User: The target is a bacterial metal-dependent phosphohydrolase.

Target sequence: MKPELSEKIDEYIKNMPSLPTSVAKVLEVCNNPQTSPADLNHVISLDPVLVGRVLKLINSAYYGLSSHVTNLVRAIIMLGINTVKNLALSTAVMGNLAGKKDPLGLDMEGFWRHSLCVGVAAKLLAKKRGIDPKLAEEYFTAGLLHDIGKIPLNTVLSKEYMLTLHEADMERISLHKGEEKTLGLDHCAAGAMVVKAWKLEGAVGDAIIFHHSSEAYAGNSVDVLYSVIAANRFASLGDIGFAGDRYPDKIEKSVWDALGITQEAFAELEPMVNSEIEKAKIFLKI

Starting binder: MSKFEKALEKFLELAERSKKRELILEFTAEFAKAKTKEERFKVYFKYKGKIRNEEFREIFHEFIDQ

This is the structural model for those sequences.
Amino acid sequence: MKPELSEKIDEYIKNMPSLPTSVAKVLEVCNNPQTSPADLNHVISLDPVLVGRVLKLINSAYYGLSSHVTNLVRAIIMLGINTVKNLALSTAVMGNLAGKKDPLGLDMEGFWRHSLCVGVAAKLLAKKRGIDPKLAEEYFTAGLLHDIGKIPLNTVLSKEYMLTLHEADMERISLHKGEEKTLGLDHCAAGAMVVKAWKLEGAVGDAIIFHHSSEAYAGNSVDVLYSVIAANRFASLGDIGFAGDRYPDKIEKSVWDALGITQEAFAELEPMVNSEIEKAKIFLKI
Amino acid sequence: MSKFEKALEKFLELAERSKKRELILEFTAEFAKAKTKEERFKVYFKYKGKIRNEEFREIFHEFIDQ
Repeated sequence: MKPELSEKIDEYIKNMPSLPTSVAKVLEVCNNPQTSPADLNHVISLDPVLVGRVLKLINSAYYGLSSHVTNLVRAIIMLGINTVKNLALSTAVMGNLAGKKDPLGLDMEGFWRHSLCVGVAAKLLAKKRGIDPKLAEEYFTAGLLHDIGKIPLNTVLSKEYMLTLHEADMERISLHKGEEKTLGLDHCAAGAMVVKAWKLEGAVGDAIIFHHSSEAYAGNSVDVLYSVIAANRFASLGDIGFAGDRYPDKIEKSVWDALGITQEAFAELEPMVNSEIEKAKIFLKI
Repeated sequence: MSKFEKALEKFLELAERSKKRELILEFTAEFAKAKTKEERFKVYFKYKGKIRNEEFREIFHEFIDQ
């Protein structure tokens, strides 16, 4: 590990703009499994901008509702509390990470397109596997946010990260291996710092920390984590976006066995993923 | 011919052989406008996700490492 680089990242994370009070409360509510619909509505409603963004997404083609929804209570009734919690979480996090100026390394448009693809693919895989639709949104959110550890690397260490990308591309290795080699830490380690600072608990935080070290994972969200790992390889081999990882690691057989699906059966989802991405692009516009 | 001009010529030749001709031409135009090594890296990685051709990678790395 290169201590001077890790220290720069720590300082960046500590000096990130404080989350707005409304965002911090949303994260707290999302971490609490006992949260009622009324609690969730109250917390989100403290921030009219967040309410507007959440309702815009709920009314988009991606959710395909038969009627227009004008308030969060109706949204919770129609979609379930898990869906609205995860949508609020993803909207709040993206709103505080989006809009960075063009750093030297990763193209942020390609990064978010890749991240969206992982979220969509993980959710579609969950549905194909029979996961209750009311619980599937957590898979989307975990996939969408899994790579956010790259953002401090790409922002604070912009020149070094450009060279990291070059090394991984030149050697035809996975990006996280290139990060370890050139920086002394990978984007999962940087992501763990964000998870700690923002208290991104549960399956979403676990996906951020462990999507390249699932063998070390001992938590309660194995199914979400493994779905994100499979979806990440699917997205990395495609051309919808690019988050710096052209040569992703092979997925362990134990991951496929636990998911109960073959790589070939997952690949058959490609037409559905492509169709859903077009509807889900609204997430990148807010 | 300079190394930069040789790289541009190779990218144009690749475009004529590729299913993604228009995309490679778009890259080449943007690459030609880049004036620093850093800008050229940024243009390359902007298009790397869309242009999967191994020869594309080889042309760039041959150029940039000199």

All structures and outcomes here are computed predictions, and none comes from an experiment.

Suppose E38D/Y44R/K50E is introduced into the binder. What happens to binding?

Advisor: It is predicted to weaken greatly. In the starting design, our baseline, E38 forms a salt bridge with target K159, Y44 hydrogen-bonds to target D169, and K50 only grazes the target. The variant has no reliable docked structure, so no single swap can be blamed.

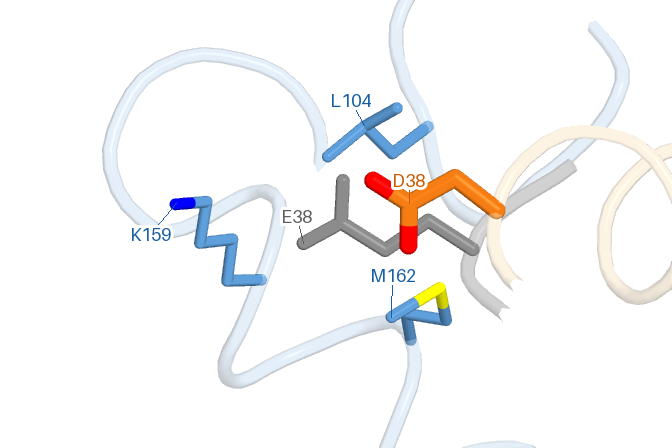
E38D near target L104, K159 and M162, with the old side chain gray, the new one orange and target residues blue. Only one of the repeated predictions is pictured each time, with dashes for its possible hydrogen bonds; the text counts only contacts that most of the models share.

User: True or false: K48I and the baseline bind about equally.

Advisor: False; K48I is predicted to bind better and becomes the baseline. In the binder's third helix, isoleucine gives up lysine's salt bridge with target D169 but still rests against F242 and R246. Removing a positive charge beside R246 may help, and binder E54 now pairs with that arginine.

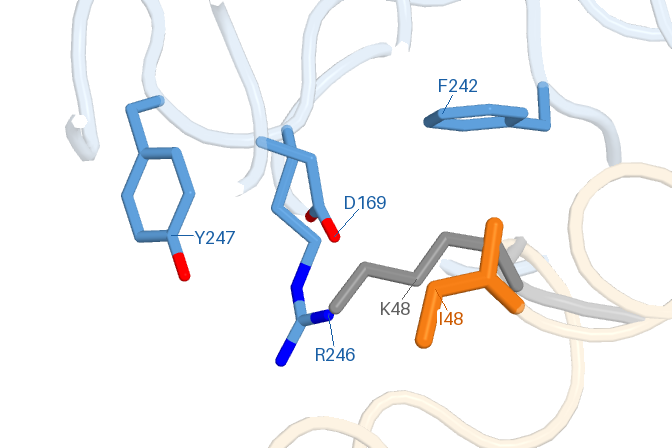
K48I with target D169, F242, R246 and Y247.

User: Is F45L/I48Q an upgrade?

Advisor: No, it's a predicted downgrade. L45 keeps target L165 but trades H166 for G105 and M162, while Q48 keeps F242 and loses R246. Polar glutamine may suit that surface less well, though either swap could be responsible.

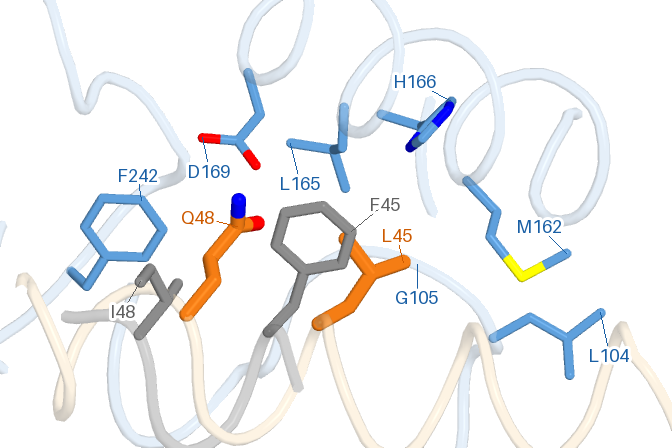
F45L/I48Q with target G105, M162, L165, H166 and F242.

User: What would I48F/E58H/H61D do?

Advisor: Binding would likely drop sharply, and no dependable pose emerges. The baseline's H61, in the fourth helix, hydrogen-bonds to target D169, so aspartate could bring repulsion. The bulkier F48, or H58 near target R172, might also contribute.

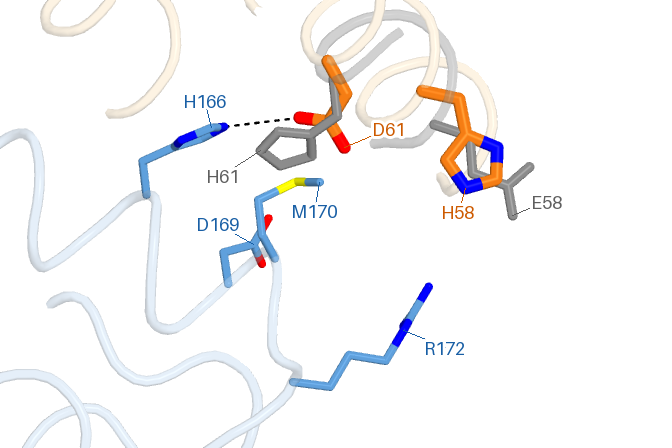
H61D and E58H with target H166, D169, M170 and R172.

User: Claim: E38I/F45M binds about as well as the baseline.

Advisor: False; it is predicted to bind worse. I38 keeps target M162 but loses L104, and M45 exchanges target H166 for F242. Binder E54 also loses its salt bridge with target R246. Apparently, offering hydrophobic side chains is not enough here.

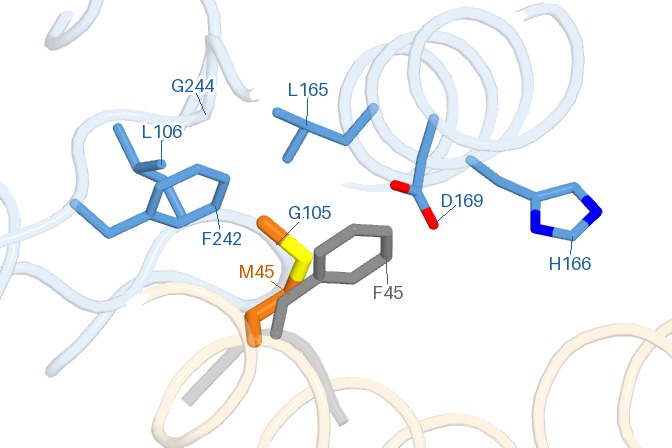
F45M with target L165, H166, D169 and F242.

User: Does F41G/Y44N improve on the baseline?

Advisor: No, it's a large predicted downgrade, with no trustworthy placement. Glycine removes the ring lying against target M162 and H166 and may loosen the binder's helix. Asparagine may be too short to replace Y44's hydrogen bond to target D169.

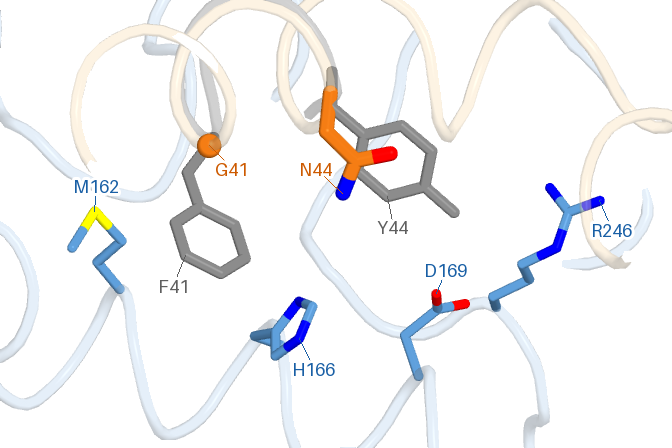
F41G/Y44N with target M162, H166, D169 and R246.

User: Suppose we introduce F41S/I48V. What happens?

Advisor: Binding likely improves, and this becomes the baseline. Both side chains shrink: S41 keeps target M162 but stops leaning on H166, and V48 keeps F242 but leaves R246. Meanwhile, binder K42 reaches target L104 and the L106 backbone. Less bulk may let the helix settle, though neither swap is isolated.

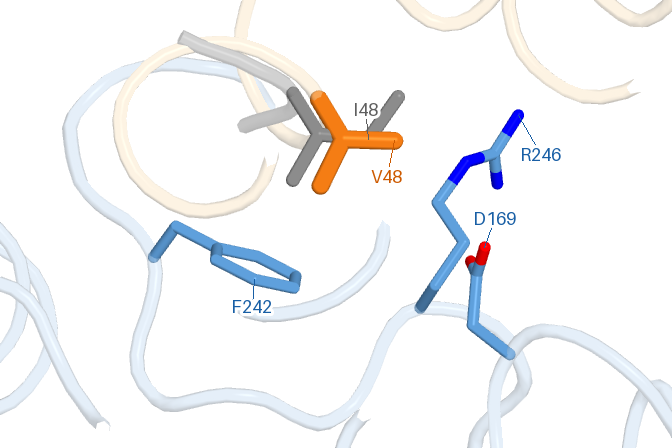
I48V with target D169, F242 and R246.

User: True or false: N53H binds about as well as the baseline.

Advisor: True, the predictions are about equal, so the baseline stays. Either residue in this binder loop merely brushes target R246. Binder R57 loses a hydrogen bond to target Y247 at no evident cost.

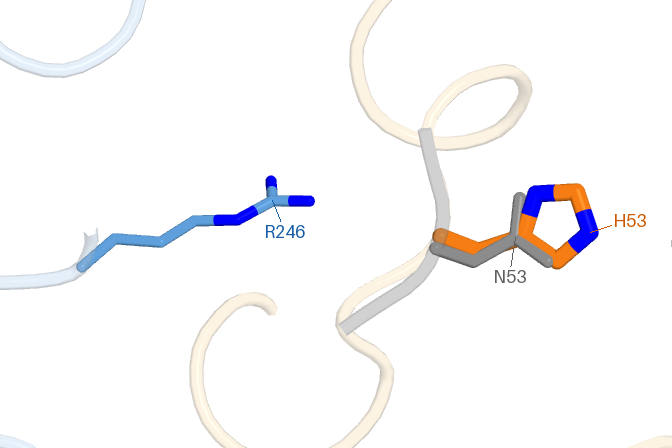
N53H with target R246.

User: Is E58D/F60Y/D65N an upgrade?

Advisor: Yes, a predicted upgrade, and all three carry forward. D58 forms a salt bridge with target R172, which E58 hardly reaches. Y60 keeps the ring contact with target H166 and adds a hydrogen bond to it. Position 65 only skims target M170 either way, so the first two swaps are the likelier contributors.

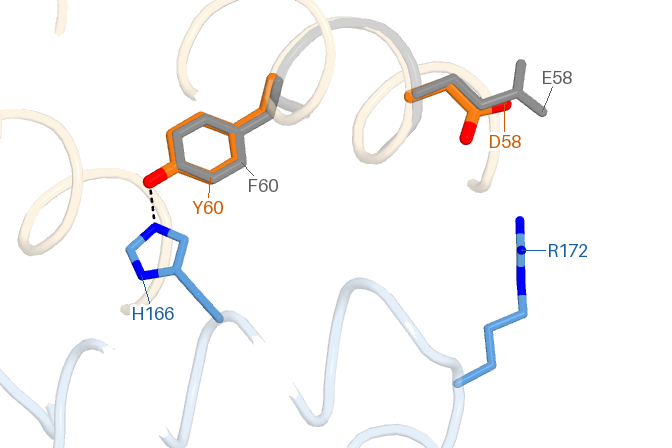
F60Y and E58D with target H166 and R172.

User: What would F45Y/Y60N do to binding?

Advisor: It would probably weaken greatly. Y45 keeps phenylalanine's contacts and adds hydrogen bonds to target L165 and H166. But N60 has no lasting hold on the target, and binder K42 leaves target L104. The new bonds seem unable to make up for these losses, or may themselves come with a strained fit.

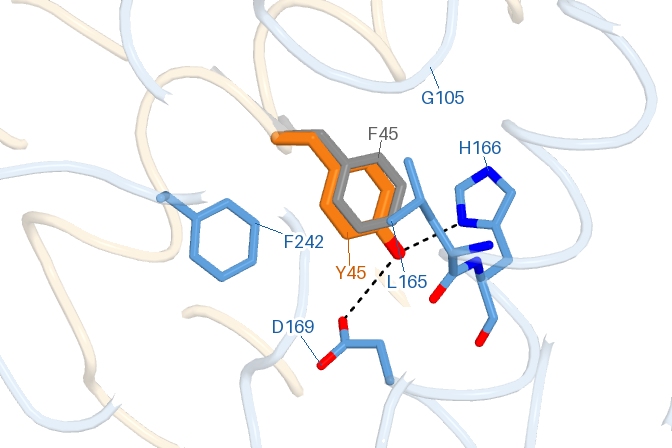
F45Y with target G105, L165, H166, D169 and F242.

User: Claim: S41F/Y60F and the baseline bind about equally.

Advisor: False; the variant is predicted to bind worse. In this baseline, both S41 and Y60 hydrogen-bond to target H166, and both swaps remove the hydroxyl. F41 lies against target M162 and H166, but F60 makes no stable contact, and binder K42 loses its hold on target P103, L104 and L106.

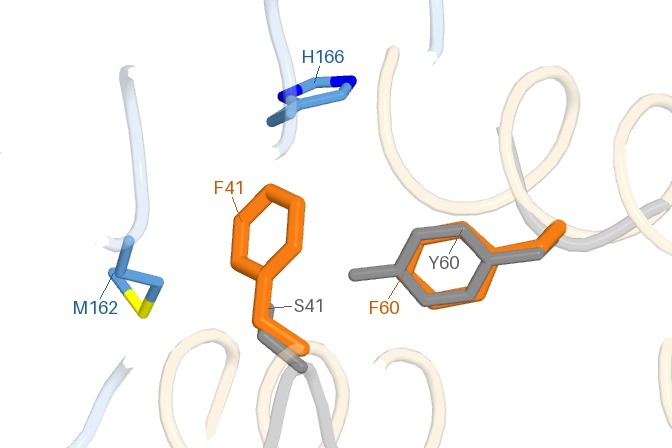
S41F/Y60F with target M162 and H166.

User: Is S41I alone an upgrade?

Advisor: No, it's a predicted downgrade. Isoleucine touches target M162 and H166 but cannot supply serine's hydrogen bond to H166. Binder K42 also loses its bond to the target L106 backbone. In these surroundings, the added nonpolar contact apparently doesn't repay those losses.

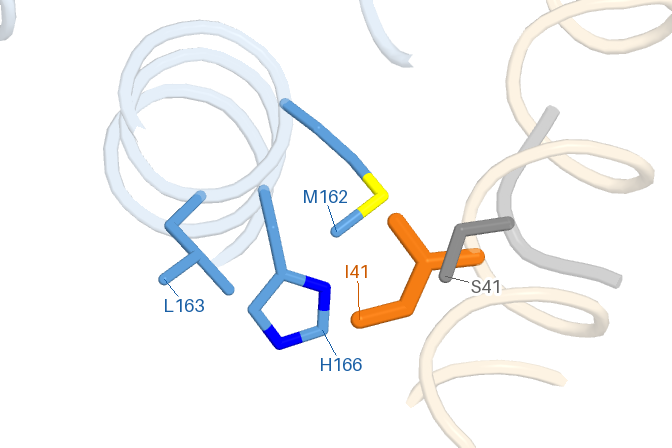
S41I with target M162, L163 and H166.

User: Suppose the swap is Y44F. What happens?

Advisor: Binding is expected to fall steeply. Y44 sits against target D169 and hydrogen-bonds to it, whereas F44 scarcely reaches it. Binder R57 picks up a salt bridge with D169, without rescuing the design. Since only a hydroxyl is removed, that group looks central to the interface.

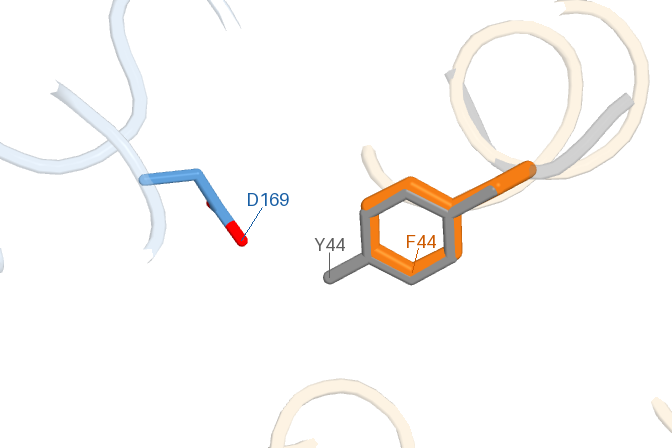
Y44F with target D169.

User: True or false: S41I/F45V binds about as well as the baseline.

Advisor: False; it is predicted to bind better and becomes the baseline. I41 loses serine's hydrogen bond but covers target M162, L163 and H166. V45 keeps target L165 and H166 and trades D169 for M162, while binder Y44 gains target M170. Since S41I alone fares worse, the valine matters, perhaps by making room for isoleucine one helical turn away.

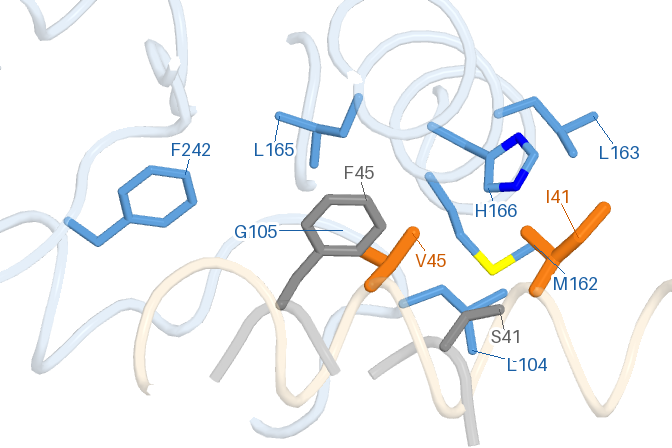
F45V and S41I with target M162, L163, L165 and H166.

User: Is E38D/K42R an upgrade?

Advisor: No, it's a predicted sideways move, and the baseline stays. Both swaps conserve charge and contacts: D38 still pairs with target K159, and R42 lies along target L104 and M162 as lysine does.

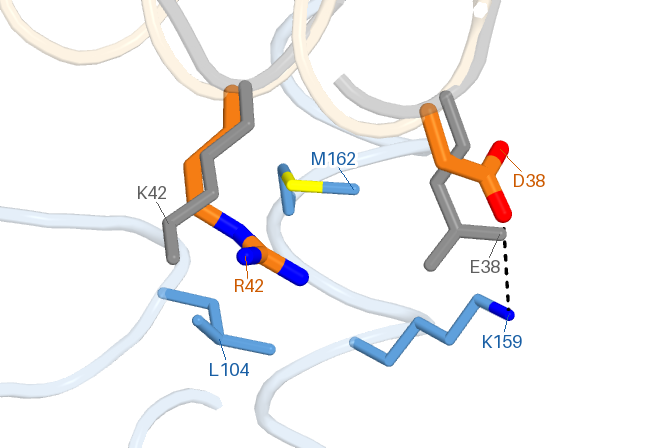
K42R and E38D with target L104, K159 and M162.

User: What would I41Y/N53S/E54K do?

Advisor: Binding would likely weaken greatly, with no credible pose. E54 forms salt bridges with target R172 and R246, so lysine would put a positive charge between two arginines. Tyrosine may also crowd I41's place beside target M162 and H166, while N53 has little contact to lose.

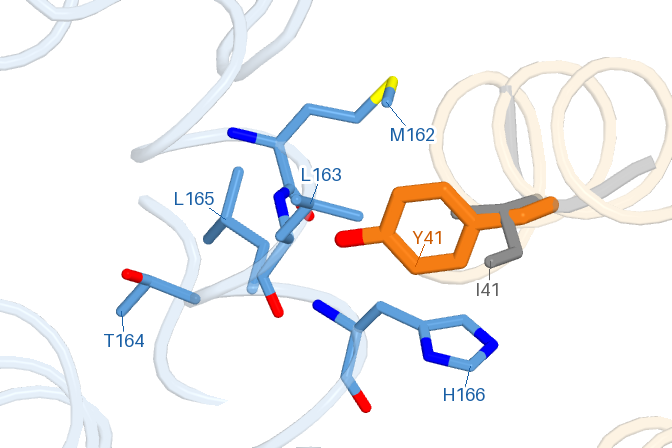
I41Y, laid onto the earlier design's pose, with target M162, L163, L165 and H166.

User: Claim: E38Y/Y44H and the baseline bind about equally.

Advisor: False; the variant is predicted to bind worse. Y38 lies against target K159 and M162 but forfeits the salt bridge. H44 keeps a hydrogen bond to target D169, yet lacks tyrosine's close fit against D169 and M170. Binder I41 also leaves target M162 and L163, so the cost may be shared.

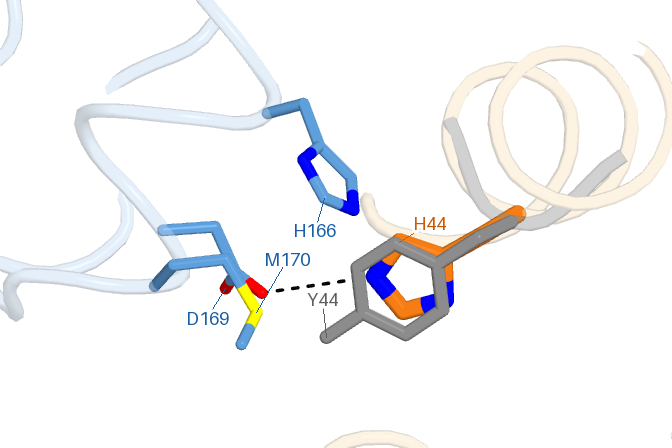
Y44H with target H166, D169 and M170.

User: Which design is best overall, and what does this target want?

Advisor: The best carries F41I/F45V/K48V/E58D/F60Y/D65N relative to the start. It has a confidently modelled interface and is predicted to bind far better.

Final binder: MSKFEKALEKFLELAERSKKRELILEFTAEFAKAKTKEERIKVYVKYVGKIRNEEFRDIYHEFINQ

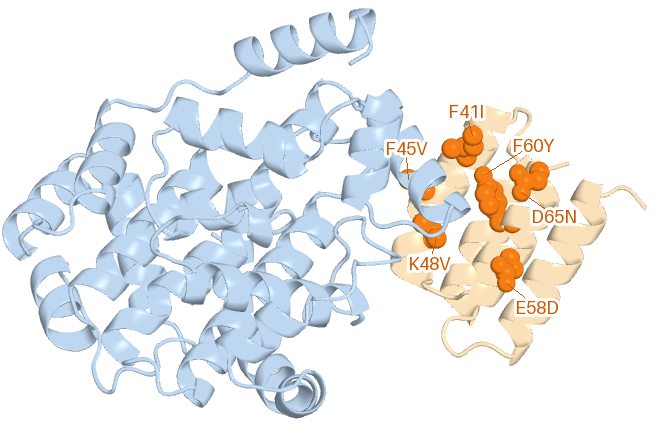
The final complex, with the target pale blue, the binder pale orange and side chains that differ from the start as orange spheres.

The predictions favor a binder that covers the target helix running from M162 to M170. Tyrosine at binder position 44, hydrogen-bonded to target D169, has the clearest support. Tyrosine at 60 offers a similar bond to target H166, and H61 rests against target M170.

Compact branched side chains suit binder positions 41, 45 and 48: isoleucine and valine together against target M162, L165 and H166, and valine beside target R246. Around them, the favored designs place acids at 54 and 58 for target R172 and R246, an acid at 38 for target K159, and lysine or arginine at 42 along target L104.

The predictions argue against removing Y44's hydroxyl or placing isoleucine at 41 while 45 remains phenylalanine. With less certainty, because other swaps accompany them, they also disfavor replacing Y60, putting large rings at 41 or 48, and setting like charges opposite target D169 or its nearby arginines.